# Editing a nanobody against a DUF503 domain-containing protein

The starting design is a nanobody modelled against a helix and neighbouring strands of its target, a DUF503 domain-containing protein.

Target sequence: MNSLRPGEKKKNMLVGTCFLTLYIHSSISLKDKRRVVQGLCHRLRKRFPVCVAEIDYQEYWQKAGLGVAYLSNESSQIYRVLQQVVNYVDCSADVEIVDFFIEIL

Starting nanobody: QVQLQESGGGLVQAGGSLRLSCTTSGFTSSINKMSWFRQAPGEEREFVGRIWVGSGSTRYADSVKGRFTISRDNAKNTFYLQMNSLKTEDTAVYYCAALSLELRGVYWGQGTQVTVSS

Predicted complex (target, then binder):
Amino acid sequence: MNSLRPGEKKKNMLVGTCFLTLYIHSSISLKDKRRVVQGLCHRLRKRFPVCVAEIDYQEYWQKAGLGVAYLSNESSQIYRVLQQVVNYVDCSADVEIVDFFIEIL
Amino acid sequence: QVQLQESGGGLVQAGGSLRLSCTTSGFTSSINKMSWFRQAPGEEREFVGRIWVGSGSTRYADSVKGRFTISRDNAKNTFYLQMNSLKTEDTAVYYCAALSLELRGVYWGQGTQVTVSS
């Protein structure tokens, strides 16, 4: 007897999000930027149990908005995984993190 | 609370030099990276350079390589941007930004104006 009524949420299901605003050093075109961002997203999906996509600034040559999501039943695990994602991105030679924030929905 | 304050901006002739300072306060020992960005009127904010606090490793935008140098004072609460061989294209508001994993954010200063006259 585990069905939820309309409007009810699963009690132990937490979704964490991280939004990263990135500056791309070497990009001189939208094509260059998309290649860098797609490569980064691919590496993130392989290394971390996350969903990731470019969700903002698609028209900018040297700017990207990256959205990352992680599902868990514990907020401490969400912060741990998403902070590991931020650290991984920050150590990348191709981008600089301009801003980031982590939120649990 | 955490604050960054840029200083040292001003008017300088092309070919001249200027040193900017970014003074940090309210941080514990949690700054991972200090970056400099600049923004000219009507333009997007542009990366200038950064320093990794732990290793001292630096990186610069191609437009400033060989002319600009980032460093840190011995007390480790002030970061510098030394700007040499300045060009009119370097005219902008300059910002420092500190990334901290421990504080879960990037913290920006208010900016300092640099104007390079021909």
């Amino acid at each position: 007897m585990n069905s939820l009524r309309p409007g009810e949420k699963k009690k132990n299901m937490l979704v964490g999000t991280c939004f990263l605003t990135l500056y791309i050093h070497s990009s001189i075109s939208l094509k260059d930027k998309r290649r860098v961002v797609q490569g980064l997203c691919h590496r993130l999906r392989k290394r971390f149990p996350v969903c990731v996509a470019e969700i903002d600034y698609q028209e900018y040559w040297q700017k990207a908005g990256l959205g990352v999501a992680y599902l868990s039943n514990e907020s401490s695990q969400i912060y741990r995984v998403l902070q590991q994602v931020v650290n991984y991105v920050d150590c990348s030679a191709d981008v600089e993190i301009v801003d980031f924030f982590i939120e649990i929905l | 609370q955490v604050q960054l304050q840029e200083s040292g901006g001003g008017l300088v002739q092309a070919g001249g030099s200027l040193r900017l300072s970014c003074t940090t306060s309210g941080f514990t020992s949690s700054i991972n990276k200090m970056s400099w960005f600049r923004q000219a009127p009507g333009e997007e904010r542009e990366f200038v350079g950064r320093i990794w606090v732990g290793s001292g490793s630096t990186r610069y935008a191609d437009s400033v390589k060989g002319r600009f140098t980032i460093s840190r004072d011995n007390a480790k609460n002030t970061f510098y941007l030394q700007m040499n061989s300045l060009k009119t294209e370097d005219t902008a508001v300059y910002y420092c930004a500190a990334l901290s994993l421990e504080l879960r954010g990037v913290y920006w200063g208010q900016g300092t104006q640099v104007t390079v006259s021909s």

Numbering runs sequentially along each chain. All structures and binding effects here come from computation, not measurement.

In CDR3, the binder's L99, L101 and R104 lie along the target helix spanning Y79 to C91, while its V106 rests on the target strand at V98, D99 and F100. Binder K33 forms salt bridges with target D90 and E96. The framework's F37 and F47 cover target Y23, and its W108 hydrogen-bonds to the backbone of target V98.

Each variant is compared with the parent sequence, the best design so far, and its edits carry forward only if it improves on that parent.

## R104S/V106S

Is binding lost with R104S/V106S?

Prediction: Yes, binding declines sharply. Binder position 104 trades packing against target Y79 for a hydrogen bond to Q83. Position 106 keeps target D99 but lets go of V98 and F100. The small, polar serines probably cover this largely hydrophobic surface poorly.

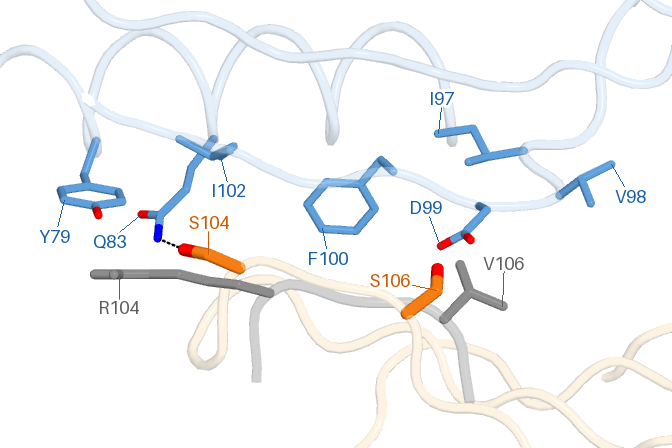
R104S/V106S near target Y79, Q83, V98 and F100, with old side chains gray, new ones orange and target residues blue. In every panel, a dashed line is a polar contact in that particular model; the discussion ignores those that don't recur across predictions.

## V106S

Is the V106S variant a weaker or stronger partner for the target?

Prediction: Weaker, it appears. Serine again gives up target V98 and F100, which suggests that valine's nonpolar branch matters. The decline is smaller than with R104S included, so that edit seems to carry its own cost.

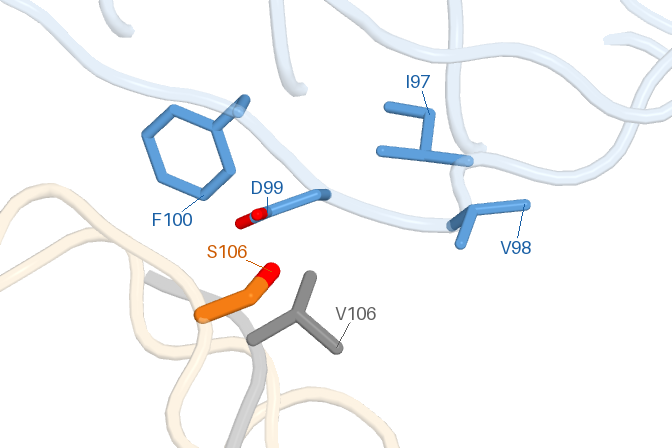
V106S beside target V98, D99 and F100.

## S100T/L101V

Does S100T/L101V help or hurt?

Prediction: It hurts badly. Binder S100 only grazes the target, and threonine finds no lasting contact. Valine at 101 keeps target N87 but loses V86 and the backbone hydrogen bond to Q83. Its shorter reach may be responsible, though the edits are not tested separately.

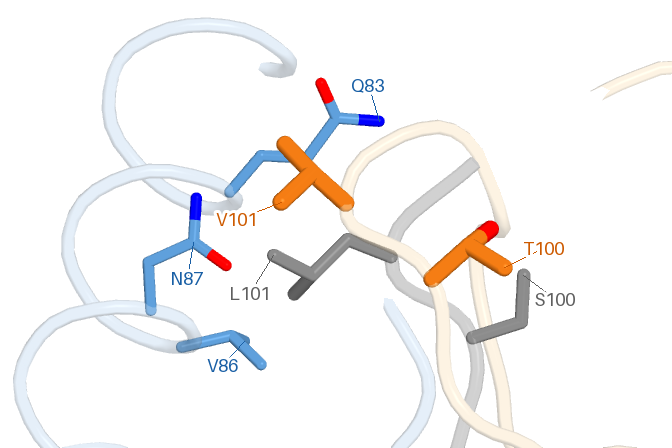
S100T/L101V near target Q83, V86 and N87.

## S100D/G105Y

Which word fits the S100D/G105Y variant's binding: stronger or weaker?

Prediction: Weaker, by a wide margin. In the parent, these CDR3 positions merely brush target F100. The variant cannot be placed reliably, so contacts offer no explanation. Added charge or bulk might disturb the loop's shape.

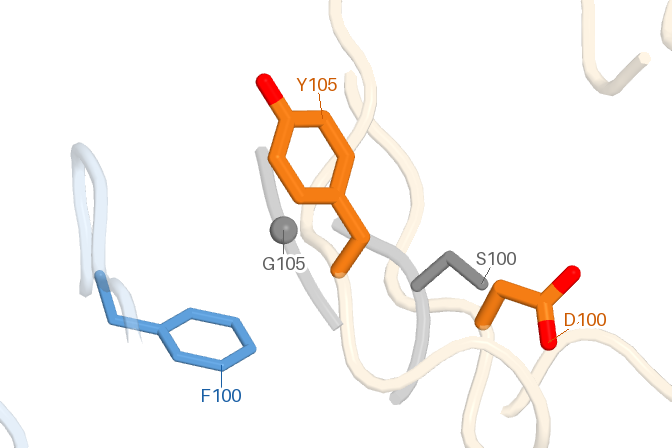
S100D/G105Y near target F100.

## K33I/R104V

Does K33I/R104V make this nanobody a better binder?

Prediction: No, a much worse one. No dependable binding position emerges. Isoleucine in CDR1 cannot reproduce lysine's salt bridges to target D90 and E96, and valine may be too short to reach target Y79. Either could contribute.

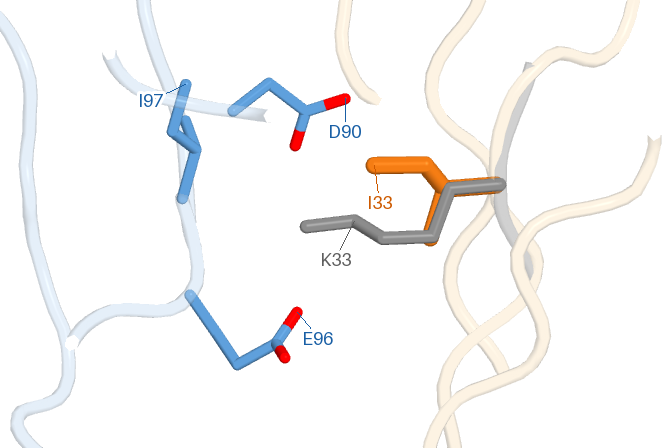
K33I near target D90 and E96, with the variant laid onto the parent's pose.

## G105L

Does G105L cost the nanobody any binding?

Prediction: Yes, binding declines. Glycine's faint touch on target F100 disappears, leucine makes no stable contact, and the binder sits differently. CDR3 may need glycine's flexibility or small size here.

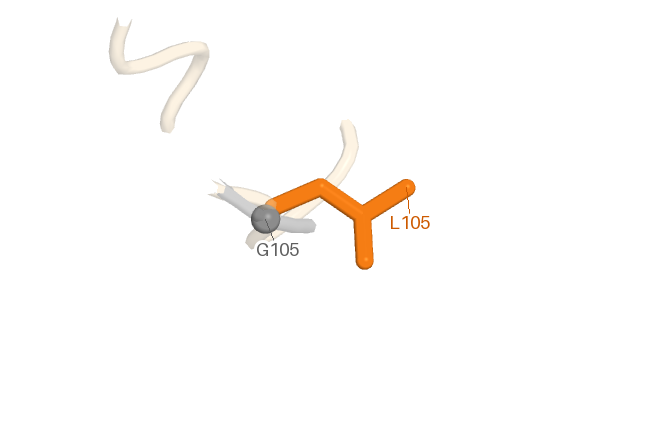
G105L, with the old binder laid onto the new pose and no target residue close enough to draw.

## L99I

Is the L99I variant a weaker or stronger partner?

Prediction: Weaker, it appears. This CDR3 leucine spans target D90 on the helix and I97 and F100 on the strand. Isoleucine, equal in size but branched nearer the backbone, loses I97, suggesting that shape matters as well as hydrophobicity.

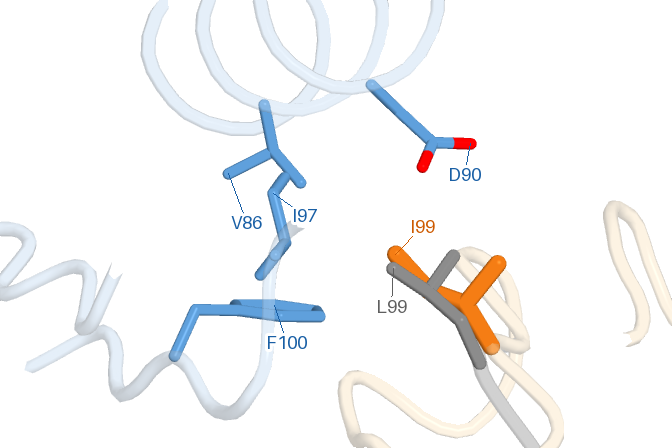
L99I among target D90, I97 and F100.

## K33R

Does K33R help or hurt?

Prediction: It helps. Arginine keeps the salt bridges to target D90 and E96 and adds a hydrogen bond to the backbone of target I97. Its broad guanidinium group may engage these partners together more readily than lysine's amine. K33R joins the parent sequence.

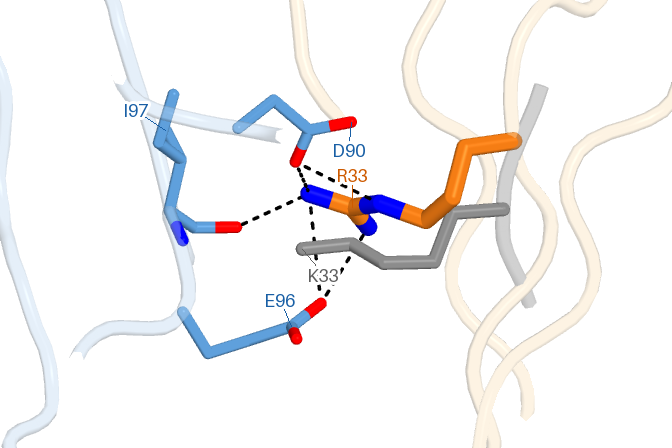
K33R beside target D90, E96 and I97.

## L101Y

Stronger or weaker: which describes the L101Y variant's binding?

Prediction: Much weaker. Tyrosine lies against target Q83, V86 and N87 and hydrogen-bonds to N87, but the binder's backbone bond to Q83 is lost. The larger ring may shift the loop despite its added contacts.

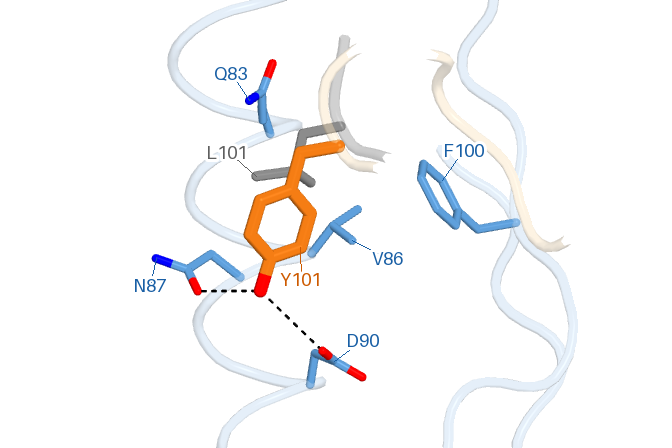
L101Y against target Q83, V86 and N87.

## W52F

Does W52F make this a better binder?

Prediction: Yes, it does. In CDR2, tryptophan touches target C91 and hydrogen-bonds to D90. Phenylalanine gives up that bond and rests against D90 and C91, so a smaller ring may fit the helix end more comfortably. W52F is carried forward with K33R.

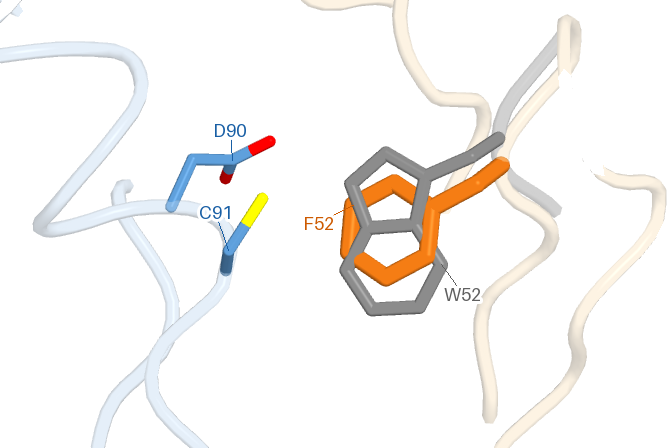
W52F beside target D90 and C91.

## R33K/V106S

Is binding lost with R33K/V106S?

Prediction: Yes, it falls steeply. The restored lysine retains the salt bridges and, here, even the bond to the backbone of target I97, so its contacts reveal no clear penalty. Serine again loses target V98 and F100, while binder F37 slips off target Y23 and E96. Poorer packing plausibly contributes.

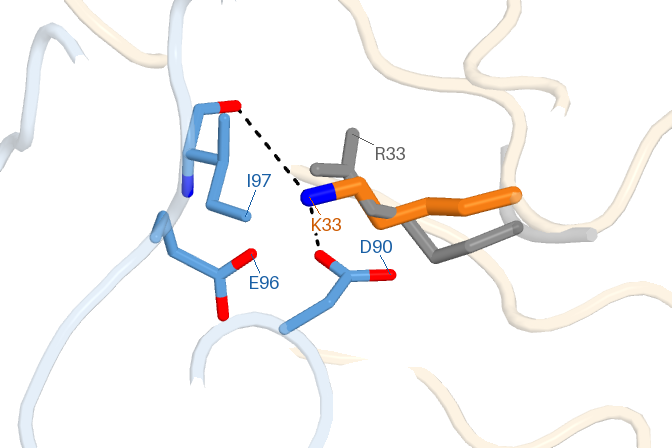
R33K beside target D90, E96 and I97.

## R33S/L101I

Is the R33S/L101I variant a weaker or stronger partner for the target?

Prediction: Far weaker, it appears. Serine hydrogen-bonds to target D90 but forfeits the salt bridges and the bond to I97. Isoleucine loses target V86 and the backbone hydrogen bond to Q83. Lost charge and altered shape may both matter.

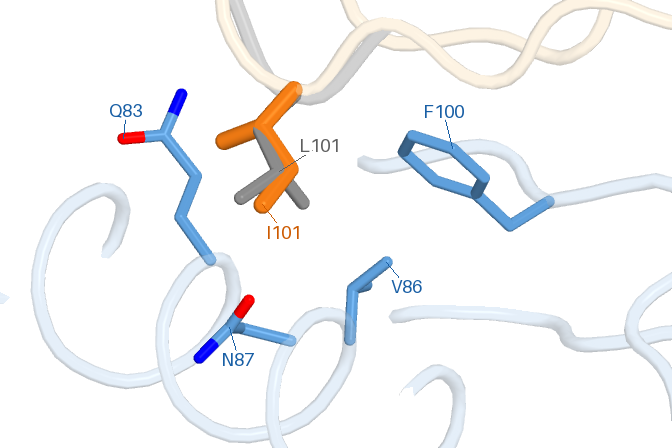
L101I near target Q83, V86 and N87.

## L99W

Does L99W help or hurt?

Prediction: It hurts greatly. Tryptophan still meets target D90, I97 and F100. Elsewhere, binder S35 and F37 lose target E96, and F37 also leaves Y23, while binder E44 gains target Y60 and K63. The bulky ring may be tilting the nanobody.

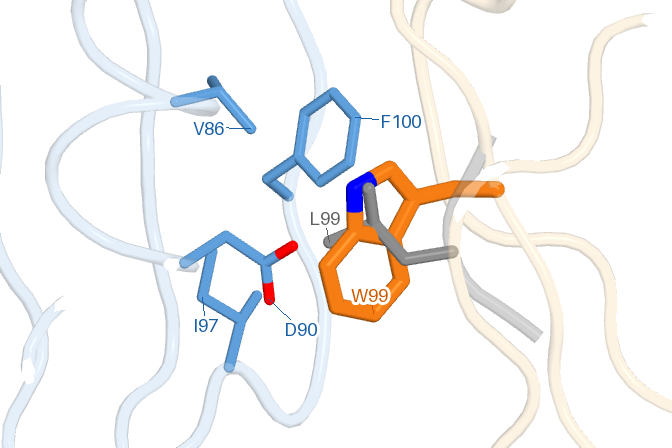
L99W among target D90, I97 and F100.

## R50H/E102T

Which word fits the R50H/E102T variant's binding: stronger or weaker?

Prediction: Stronger. In CDR2, arginine's salt bridge to target E96 and bonds to the backbone of D90 and S92 give way to a histidine hydrogen bond with E96. In CDR3, position 102 loses a glancing contact with target Q83. Binder R33 now also packs against target E96, and binder R104 hydrogen-bonds to target Q83.

Histidine may ease crowding of positive charge near R33, but neither edit can be credited alone. Both enter the parent sequence.

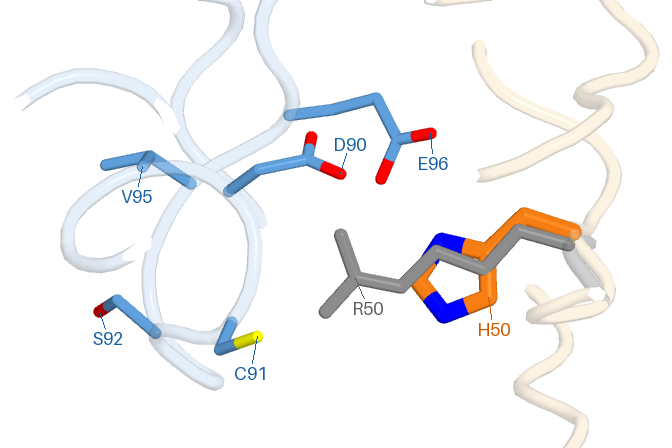
R50H near target D90, S92 and E96.

## R59K/V106I

Does R59K/V106I make the nanobody a better binder?

Prediction: No, a far worse one. Lysine in CDR2 keeps the hydrogen bond to the backbone of target A93 but loses H25. Isoleucine touches the same target residues as valine. These modest differences do not readily explain so large a drop.

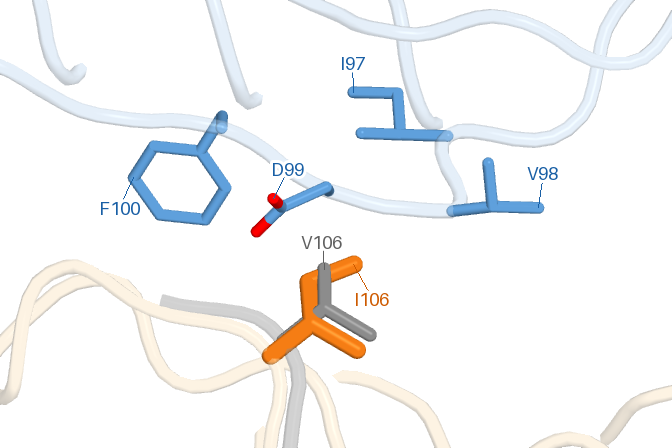
V106I along target I97, V98, D99 and F100.

## R33N/T102Q

Is binding lost with R33N/T102Q?

Prediction: Yes, it declines severely. The variant has no trustworthy placement on the target. In the parent, T102 has no consistent contact, whereas R33 pairs with target D90 and E96. Short, neutral asparagine is therefore the likelier cause, though it is not tested alone.

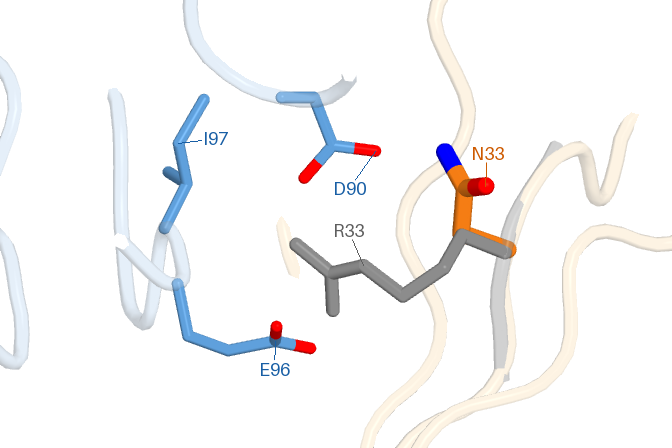
R33N near target D90, E96 and I97, with the variant laid onto the parent's pose.

## The final design

The best design carries K33R/R50H/W52F/E102T. It is predicted to bind far better than the start, with a confidently modelled interface.

Final sequence: QVQLQESGGGLVQAGGSLRLSCTTSGFTSSINRMSWFRQAPGEEREFVGHIFVGSGSTRYADSVKGRFTISRDNAKNTFYLQMNSLKTEDTAVYYCAALSLTLRGVYWGQGTQVTVSS

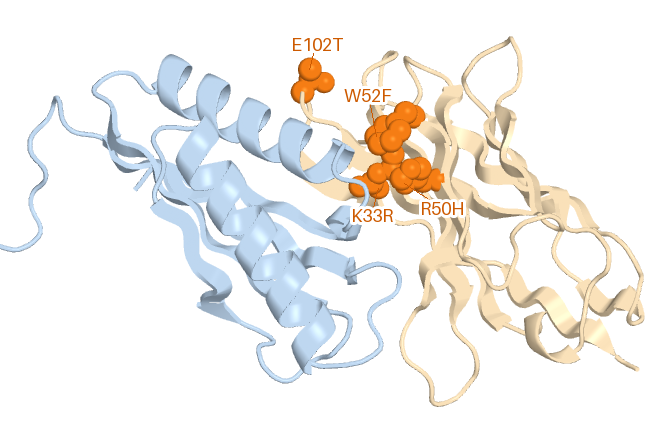
The final complex, with the target pale blue, the binder pale orange and side chains that differ from the start as orange spheres.

## What does this target want from a binder?

At the target's acidic D90 and E96, the predictions favor a positive side chain at binder position 33, preferably arginine. Nearby, they favor a compact aromatic ring at 52 and a hydrogen-bonding histidine at 50, the latter tested only alongside T102.

Along the target's helix and strand, they favor closely fitted hydrophobic side chains: the binder's L99, L101 and V106. Binder R59 and R104 reach target H25 and Y79 respectively, and the unedited framework aromatics F37, F47 and W108 cover the strands.

The predictions argue against neutral residues at binder position 33, serine at 106, bulk in place of G105, and swapping L99 or L101 for a beta-branched or large aromatic side chain.